The target is an anti-sigma factor antagonist, or one domain of it: MSFRVQREGPRVQLSGTVEHASAVAAREALVRALDGLSGEVVLELSGLESASSVSISVLLRVMAEADRRKLELRLESMPRRLFEMARVSGLDSILPIESLSG

The starting binder is a nanobody, numbered sequentially along its chain: QVQLVESGGGLVQAGGSLRLSCAASGSFSRIYYQGWYRQAPGKQRELVATIGIFGSTNYADSVKGRFTISRDNAKNTVYLQMNSLKPEDTAVYYCRHRIKVDGLAKDYWGQGTQVTVSS

Predicted starting complex, target first:
Amino acid sequence: MSFRVQREGPRVQLSGTVEHASAVAAREALVRALDGLSGEVVLELSGLESASSVSISVLLRVMAEADRRKLELRLESMPRRLFEMARVSGLDSILPIESLSG
Amino acid sequence: QVQLVESGGGLVQAGGSLRLSCAASGSFSRIYYQGWYRQAPGKQRELVATIGIFGSTNYADSVKGRFTISRDNAKNTVYLQMNSLKPEDTAVYYCRHRIKVDGLAKDYWGQGTQVTVSS
């Protein structure tokens, strides 16, 4: 049910579960977390428990918004199950994944 | 392995133009970001211009209106058109590509090309 977005400087952590019902809220929270940032932004994902197409869709939308804001988004510690879900769809080739977790 | 090769630098008089090129070669699956950075003697390397995966561009304030970044995705090449050059643009220019290699995004840097702008 619940997700959490926490920001410390240019690092944004997404944790918990993103489902169909919470996808819009998660996307909006992540987009708000980009406010006032410049340069590189790290989205840290080790605490993200959901491995679904919804989670991937949210990440892609945040990536597009970061690009519009001229931010360089980097994805850190992507859970392996989520990475494998993206790979089945070919979407891992689009996401700027720096490292995997777990 | 991935290699970046810059070209197009040199000596030019103030007010002149140069076009830098940077081609990526080797085995890779996607380029996420490309950019140009420069380093003058005694200074830290600074961003000049970048272009993101979806095409948005970013420029240092000191070069806006004079420099244009562009790319040719078929050739894996990024360009920097530098117009209205000033002596303060004198520096070594480095290209950067952030590229997916072995499933993960990594930074690659060129060896640098000298740009010298004389009065």

The site spans helical target residues such as Met63, Asp67 and Asp92, a strand running from Glu72 to Arg74, and loop residues including Lys70 and Pro96. All the structures and binding outcomes here come from computation, not experiment. Each mutant carries one mutation in the nanobody and is compared with the parent, the best design so far.

## Mutant 1: G52I

Problem: Gly52 in CDR2 only grazes target Asp67. What does G52I do to binding?

Solution: It is predicted to bind worse. Ile52 packs against target Asp67 and Lys70, but its branched hydrocarbon may suit these charged neighbors poorly, having no polar group to offer them.

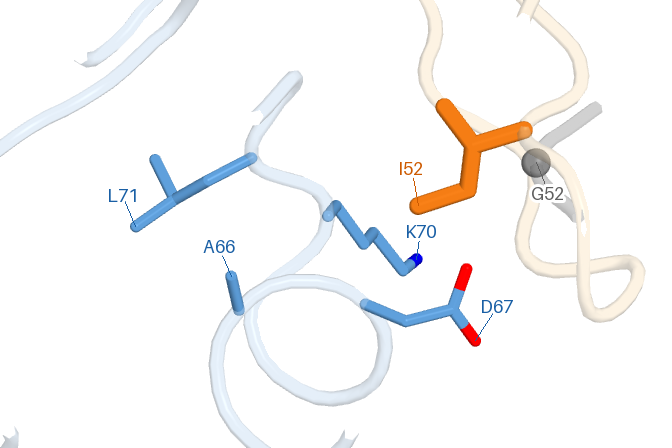
G52I near target Asp67 and Lys70, with the old side chain gray, the new one orange and target residues blue. These views use one predicted model apiece and draw its polar contacts as dashes; the description keeps to bonds found in a majority of the models.

## Mutant 2: I53L

Problem: Ile53 in CDR2 rests against target Met63. How does its isomer fare in I53L?

Solution: Predicted binding hardly moves, so the parent stays. Leu53 only brushes target Met63, Asp67 and Ile94, suggesting that a snug fit here is not critical.

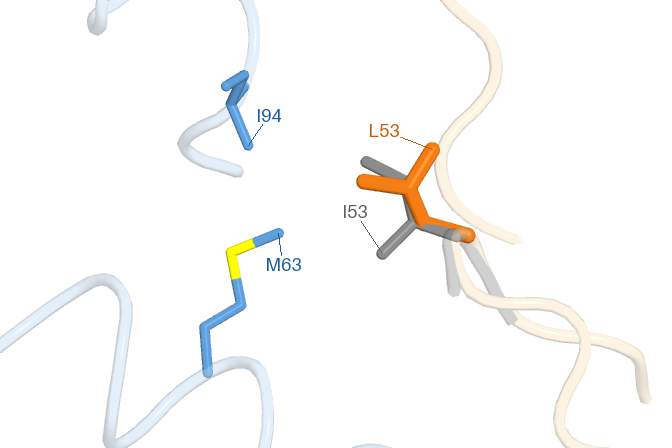
I53L beside target Met63 and Ile94.

## Mutant 3: R96L

Problem: Arg96 in CDR3 forms salt bridges with target Glu40 and Glu72, but lies near the like charge of target Arg74. What follows from R96L?

Solution: The mutation is predicted to be severely damaging. The mutant has no reliably modelled placement on the target, so its contacts cannot be read. Pairing with the glutamates probably outweighs any repulsion.

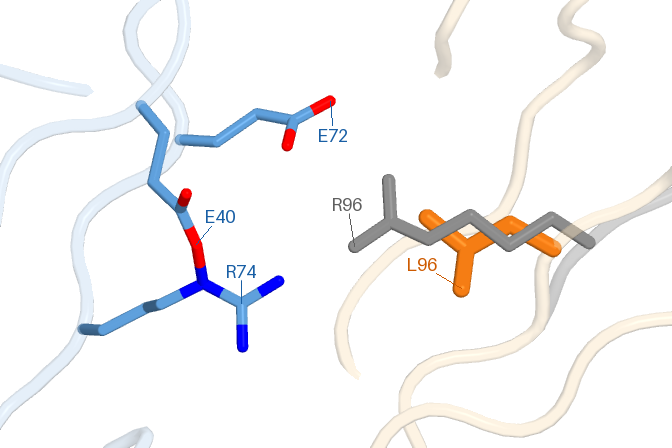
R96L with target Glu40, Glu72 and Arg74.

## Mutant 4: G103S

Problem: Gly103 in CDR3 lightly touches target Phe83 and Ile97. Does G103S make a difference?

Solution: The predicted effect is neutral, and the parent is kept. Ser103 packs against target Phe83, apparently too small a gain to matter.

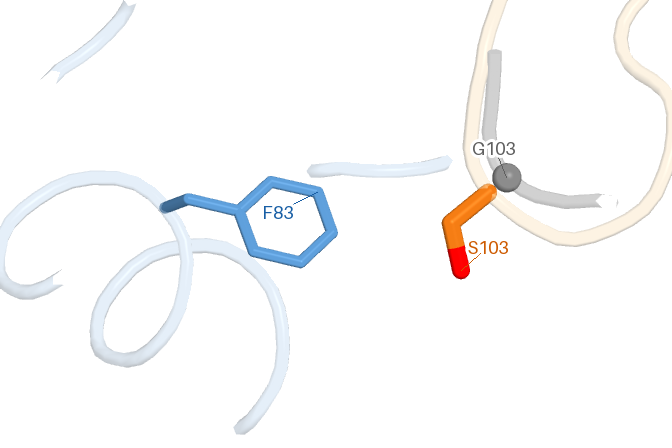
G103S beside target Phe83.

## Mutant 5: G103D

Problem: G103D puts a negative charge at the same glycine, next to target Phe83 and Ile97. What happens?

Solution: This mutation is expected to help, and the mutant becomes the parent. Asp103 packs against target Phe83 and forms a salt bridge with target Arg87, despite the like charge of target Asp92 nearby. Binder Leu104 also reaches target Ser99. Since serine contacts the same phenylalanine without benefit, the salt bridge is the likely cause.

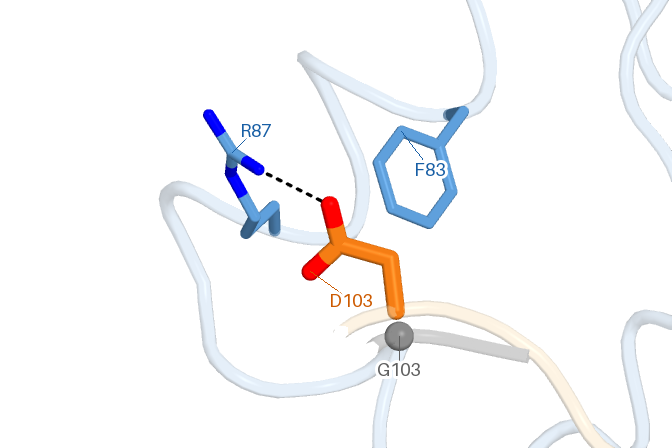
G103D with target Phe83 and Arg87.

## Mutant 6: T57W

Problem: Thr57 in CDR2 hydrogen-bonds to target Lys70 through its own backbone. How does the much bulkier T57W compare?

Solution: It is predicted to be tolerated, without displacing the parent. Trp57 keeps the backbone bond and its ring adds no contact, which probably explains the indifference. Contacts elsewhere shift in both directions.

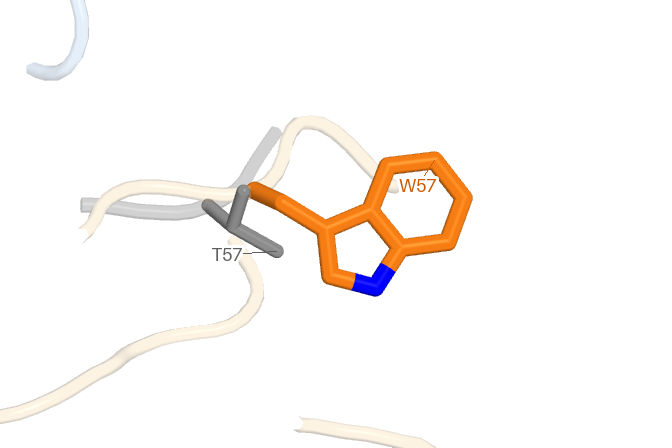
T57W, with no target residue close enough to be drawn.

## Mutant 7: S56Y

Problem: Ser56 in CDR2 lies against target Asp67 and hydrogen-bonds to its backbone. What does S56Y bring?

Solution: No real change in binding is predicted, and the parent stands. Tyr56 bonds to target Asp67 through its own backbone and packs against that residue and target Arg68. Binder Arg30 loses its bond to target Ser93, so gains and losses may cancel.

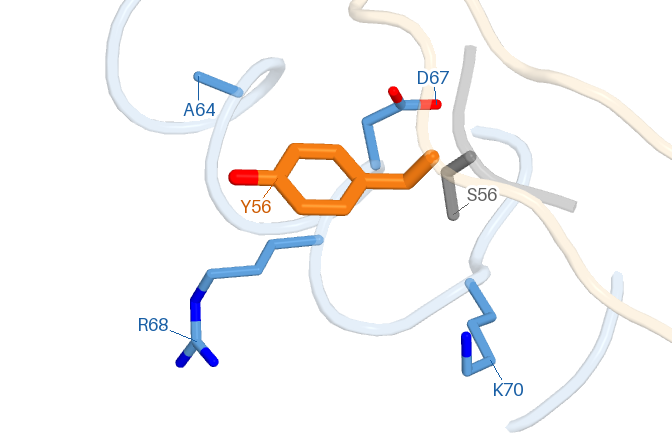
S56Y near target Asp67, Arg68 and Lys70.

## Mutant 8: S56K

Problem: S56K replaces that serine, bonded to the backbone of target Asp67, with a positive residue. What is the result?

Solution: The mutant is predicted to bind far worse. Lys56 touches target Asp67 but forms neither a hydrogen bond nor a salt bridge with it. The lost bond may contribute, as may the positive charges of nearby target Arg68 and Lys70.

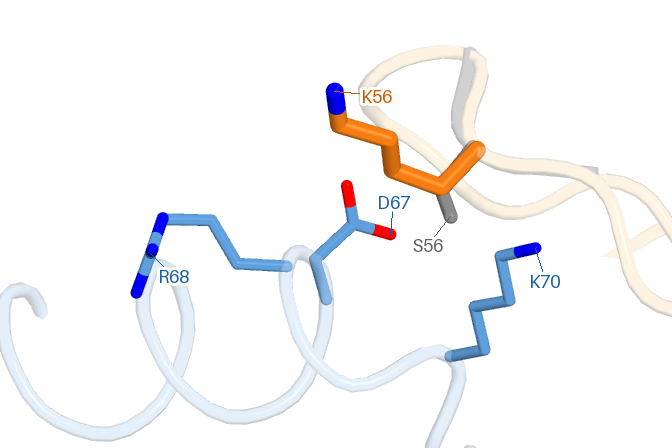
S56K with target Asp67, Arg68 and Lys70.

## Mutant 9: R98W

Problem: In the parent, Arg98 of CDR3 pairs with target Glu72 and lies against the like-charged target Arg74. How does R98W perform?

Solution: The predicted effect is negative. Trp98 packs against target Leu73, Arg74 and Pro96, but this added surface seemingly cannot replace the salt bridge.

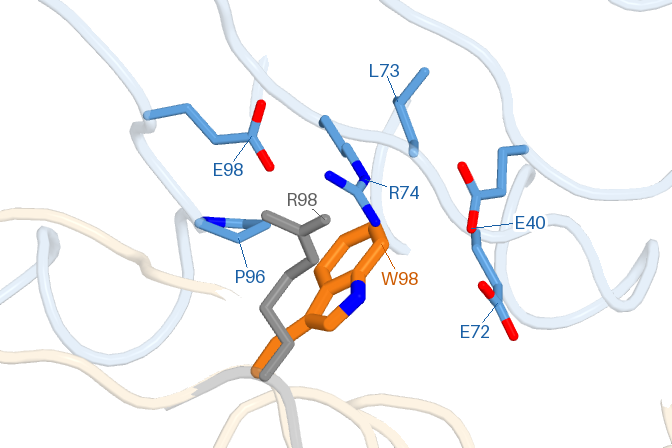
R98W among target Glu72, Leu73, Arg74 and Pro96.

## Mutant 10: K100R

Problem: Lys100 in CDR3 forms a salt bridge with target Asp92 and touches target Ser93. Does K100R, which keeps the charge, matter?

Solution: It is predicted to be advantageous, and the new parent carries both G103D and K100R. Arg100 has the same partners as the lysine, so the contacts alone do not explain the gain. Its flat guanidinium group may engage the carboxylate better.

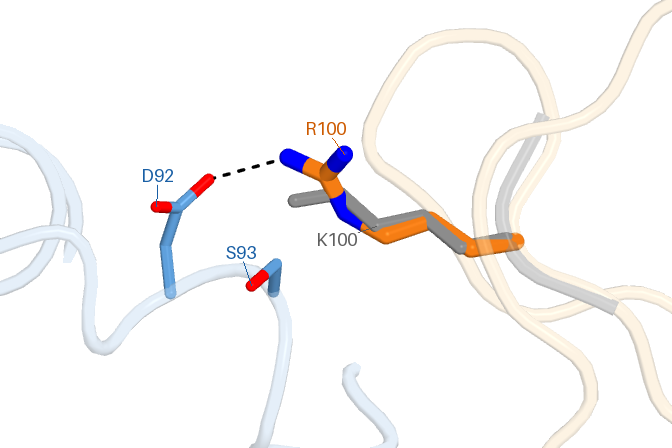
K100R with target Asp92 and Ser93.

## Mutant 11: R96F

Problem: R96F sets an aromatic ring where Arg96 pairs with target Glu40 and Glu72. What is the effect?

Solution: The mutation is expected to hurt. Phe96 scarcely reaches target Glu72, and although binder Arg98 picks up target Glu40, that evidently does not compensate. Together with R96L, this suggests that the position needs its positive charge.

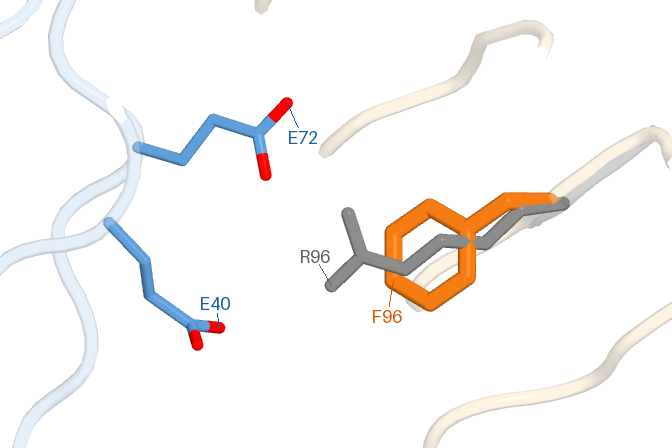
R96F near target Glu40 and Glu72.

## Mutant 12: Y32K

Problem: Tyr32 in CDR1 lies along target Ser93 to Pro96 and hydrogen-bonds to the backbone of Ser93 and Leu95. What comes of Y32K?

Solution: The predicted effect is strongly negative. Lys32 finds no lasting contact, and binder Arg30 and Tyr33 lose their bonds to the target backbone. The tyrosine probably anchors the whole loop.

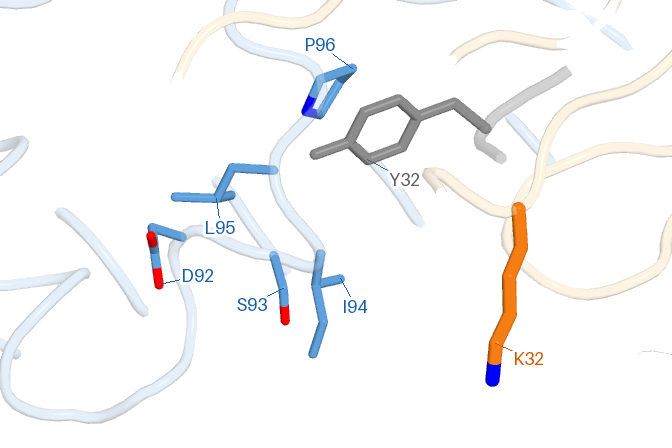
Y32K beside target Ser93, Ile94, Leu95 and Pro96.

## Mutant 13: T57W

Problem: Thr57 still bonds through its backbone to target Lys70. How does T57W behave in the parent that now has Arg100?

Solution: Again the predicted effect is negligible, and the parent is retained. The backbone bond survives, while CDR2 gains contacts with target Asp67 and binder Arg30 loses its bond to target Ser93. The side chain at 57 seems to matter little.

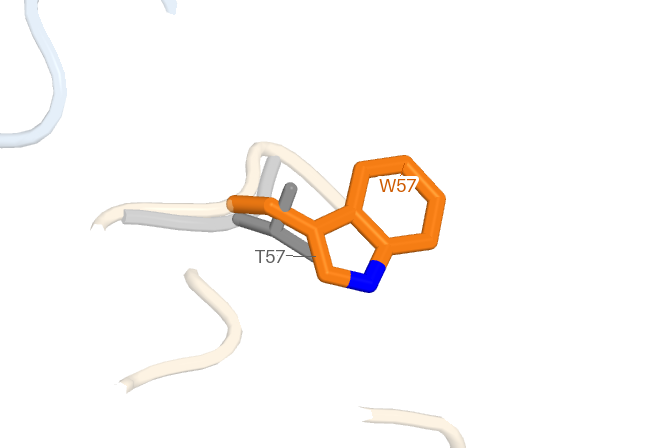
T57W in this parent, with no target residue near enough to show.

## Mutant 14: Y33N

Problem: Tyr33 in CDR1 packs against target Glu72 and hydrogen-bonds to the backbone of target Leu73. What does Y33N do?

Solution: The mutant is predicted to bind about as well as the parent, which stays. Asn33 loses the bond and only skims target Glu72. New contacts from binder Ile53 and Phe54 may offset this.

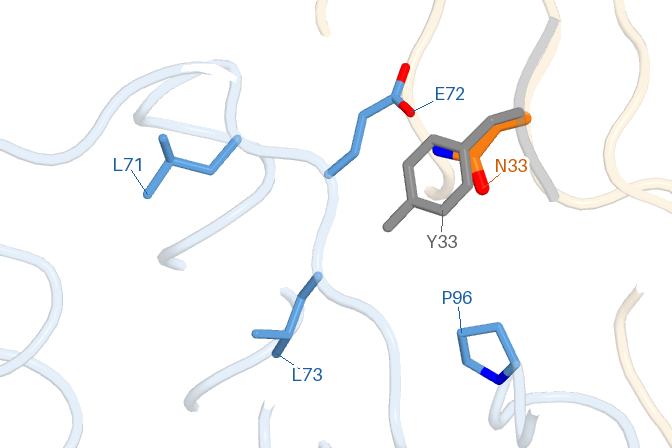
Y33N near target Glu72 and Leu73.

## Mutant 15: Y33I

Problem: Y33I makes the same position, facing target Glu72 and Leu73, purely hydrophobic. How does it compare?

Solution: This mutation is predicted to be damaging. Ile33 still packs against target Glu72 but lacks the bond to Leu73. Asparagine lacks it too, so that loss is not a sufficient explanation. A polar group may simply sit better beside the glutamate.

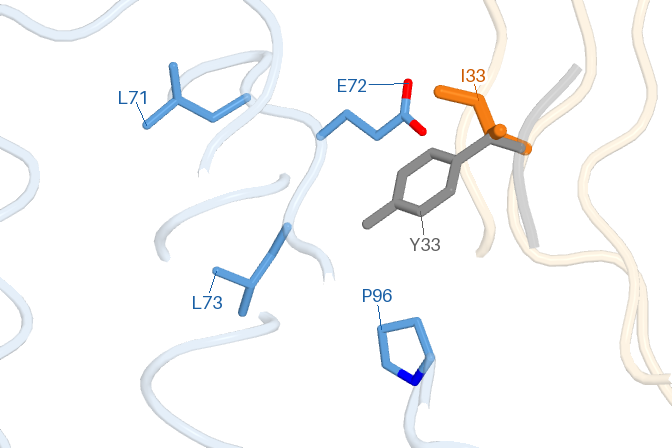
Y33I near target Glu72 and Leu73.

## Mutant 16: G52Y

Problem: Gly52 remains in faint contact with target Asp67. What happens with G52Y?

Solution: The mutant is predicted to bind better and becomes the parent. Tyr52 packs along target Lys70, Leu71 and Glu72 and hydrogen-bonds to the backbone of Lys70. Some contacts elsewhere are lost, including the salt bridge from binder Arg96 to target Glu40. Tyrosine probably differs from isoleucine by reaching further and bringing a hydroxyl.

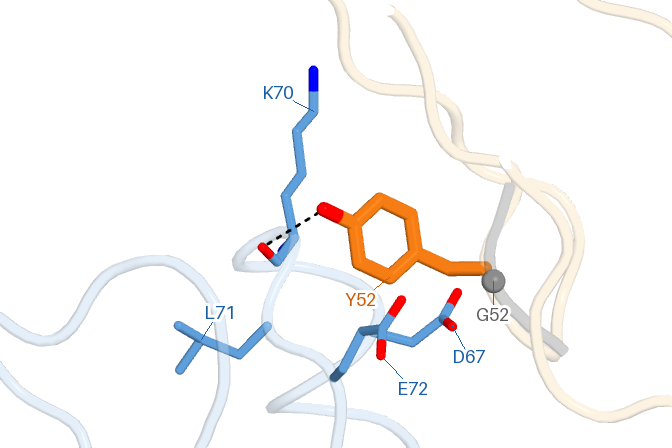
G52Y with target Asp67, Lys70, Leu71 and Glu72.

## Mutant 17: F54Y

Problem: Phe54 in CDR2 covers target Met63, Ala64 and Asp67, and bonds to Asp67 through its own backbone. Does the hydroxyl of F54Y change anything?

Solution: Predicted binding is essentially unchanged, so the parent is kept. Tyr54 makes the same contacts, and its hydroxyl appears to find no partner. Elsewhere, binder Asp107 loses its salt bridge to target Arg74.

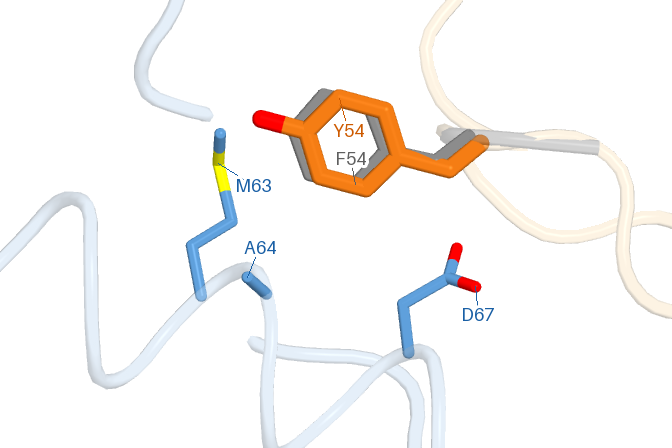
F54Y against target Met63, Ala64 and Asp67.

## What this target wants

The best design combines G52Y, K100R and G103D. It has a confidently modelled interface and is predicted to bind far better than the starting nanobody.

Its sequence is: QVQLVESGGGLVQAGGSLRLSCAASGSFSRIYYQGWYRQAPGKQRELVATIYIFGSTNYADSVKGRFTISRDNAKNTVYLQMNSLKPEDTAVYYCRHRIRVDDLAKDYWGQGTQVTVSS

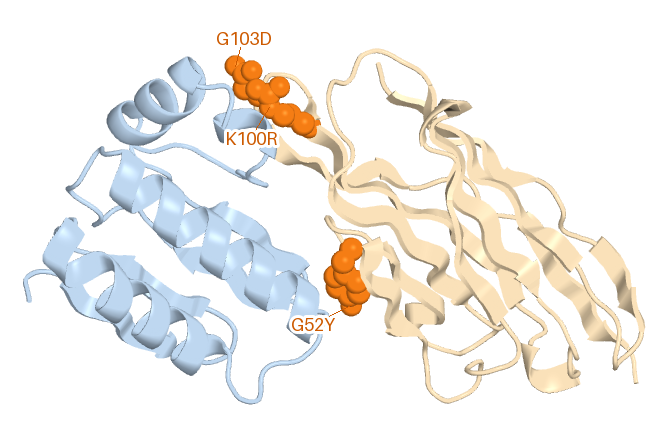
The whole final complex, with the target pale blue, the binder pale orange and the side chains that differ from the start as orange spheres.

The predictions favor charges in CDR3 that complement the target: arginine at binder positions 96 and 98 for the glutamates around target Glu72 and Glu98, arginine at 100 for target Asp92, and aspartate at 103 for target Arg87. They also favor tyrosines that both pack and bond to the target backbone, at binder position 32 along target Ser93 to Pro96 and at 52 along target Lys70 to Glu72.

Other binder positions look more forgiving: 53 accepts isoleucine or leucine, 54 phenylalanine or tyrosine, 33 tyrosine or asparagine, 56 serine or tyrosine, and 57 threonine or tryptophan. The predictions argue against hydrophobic replacements for binder Arg96 or Arg98, lysine at 32 or 56, and isoleucine at 33 or 52. Extra packing appears to pay here only when it comes with a well-matched charge or hydrogen bond.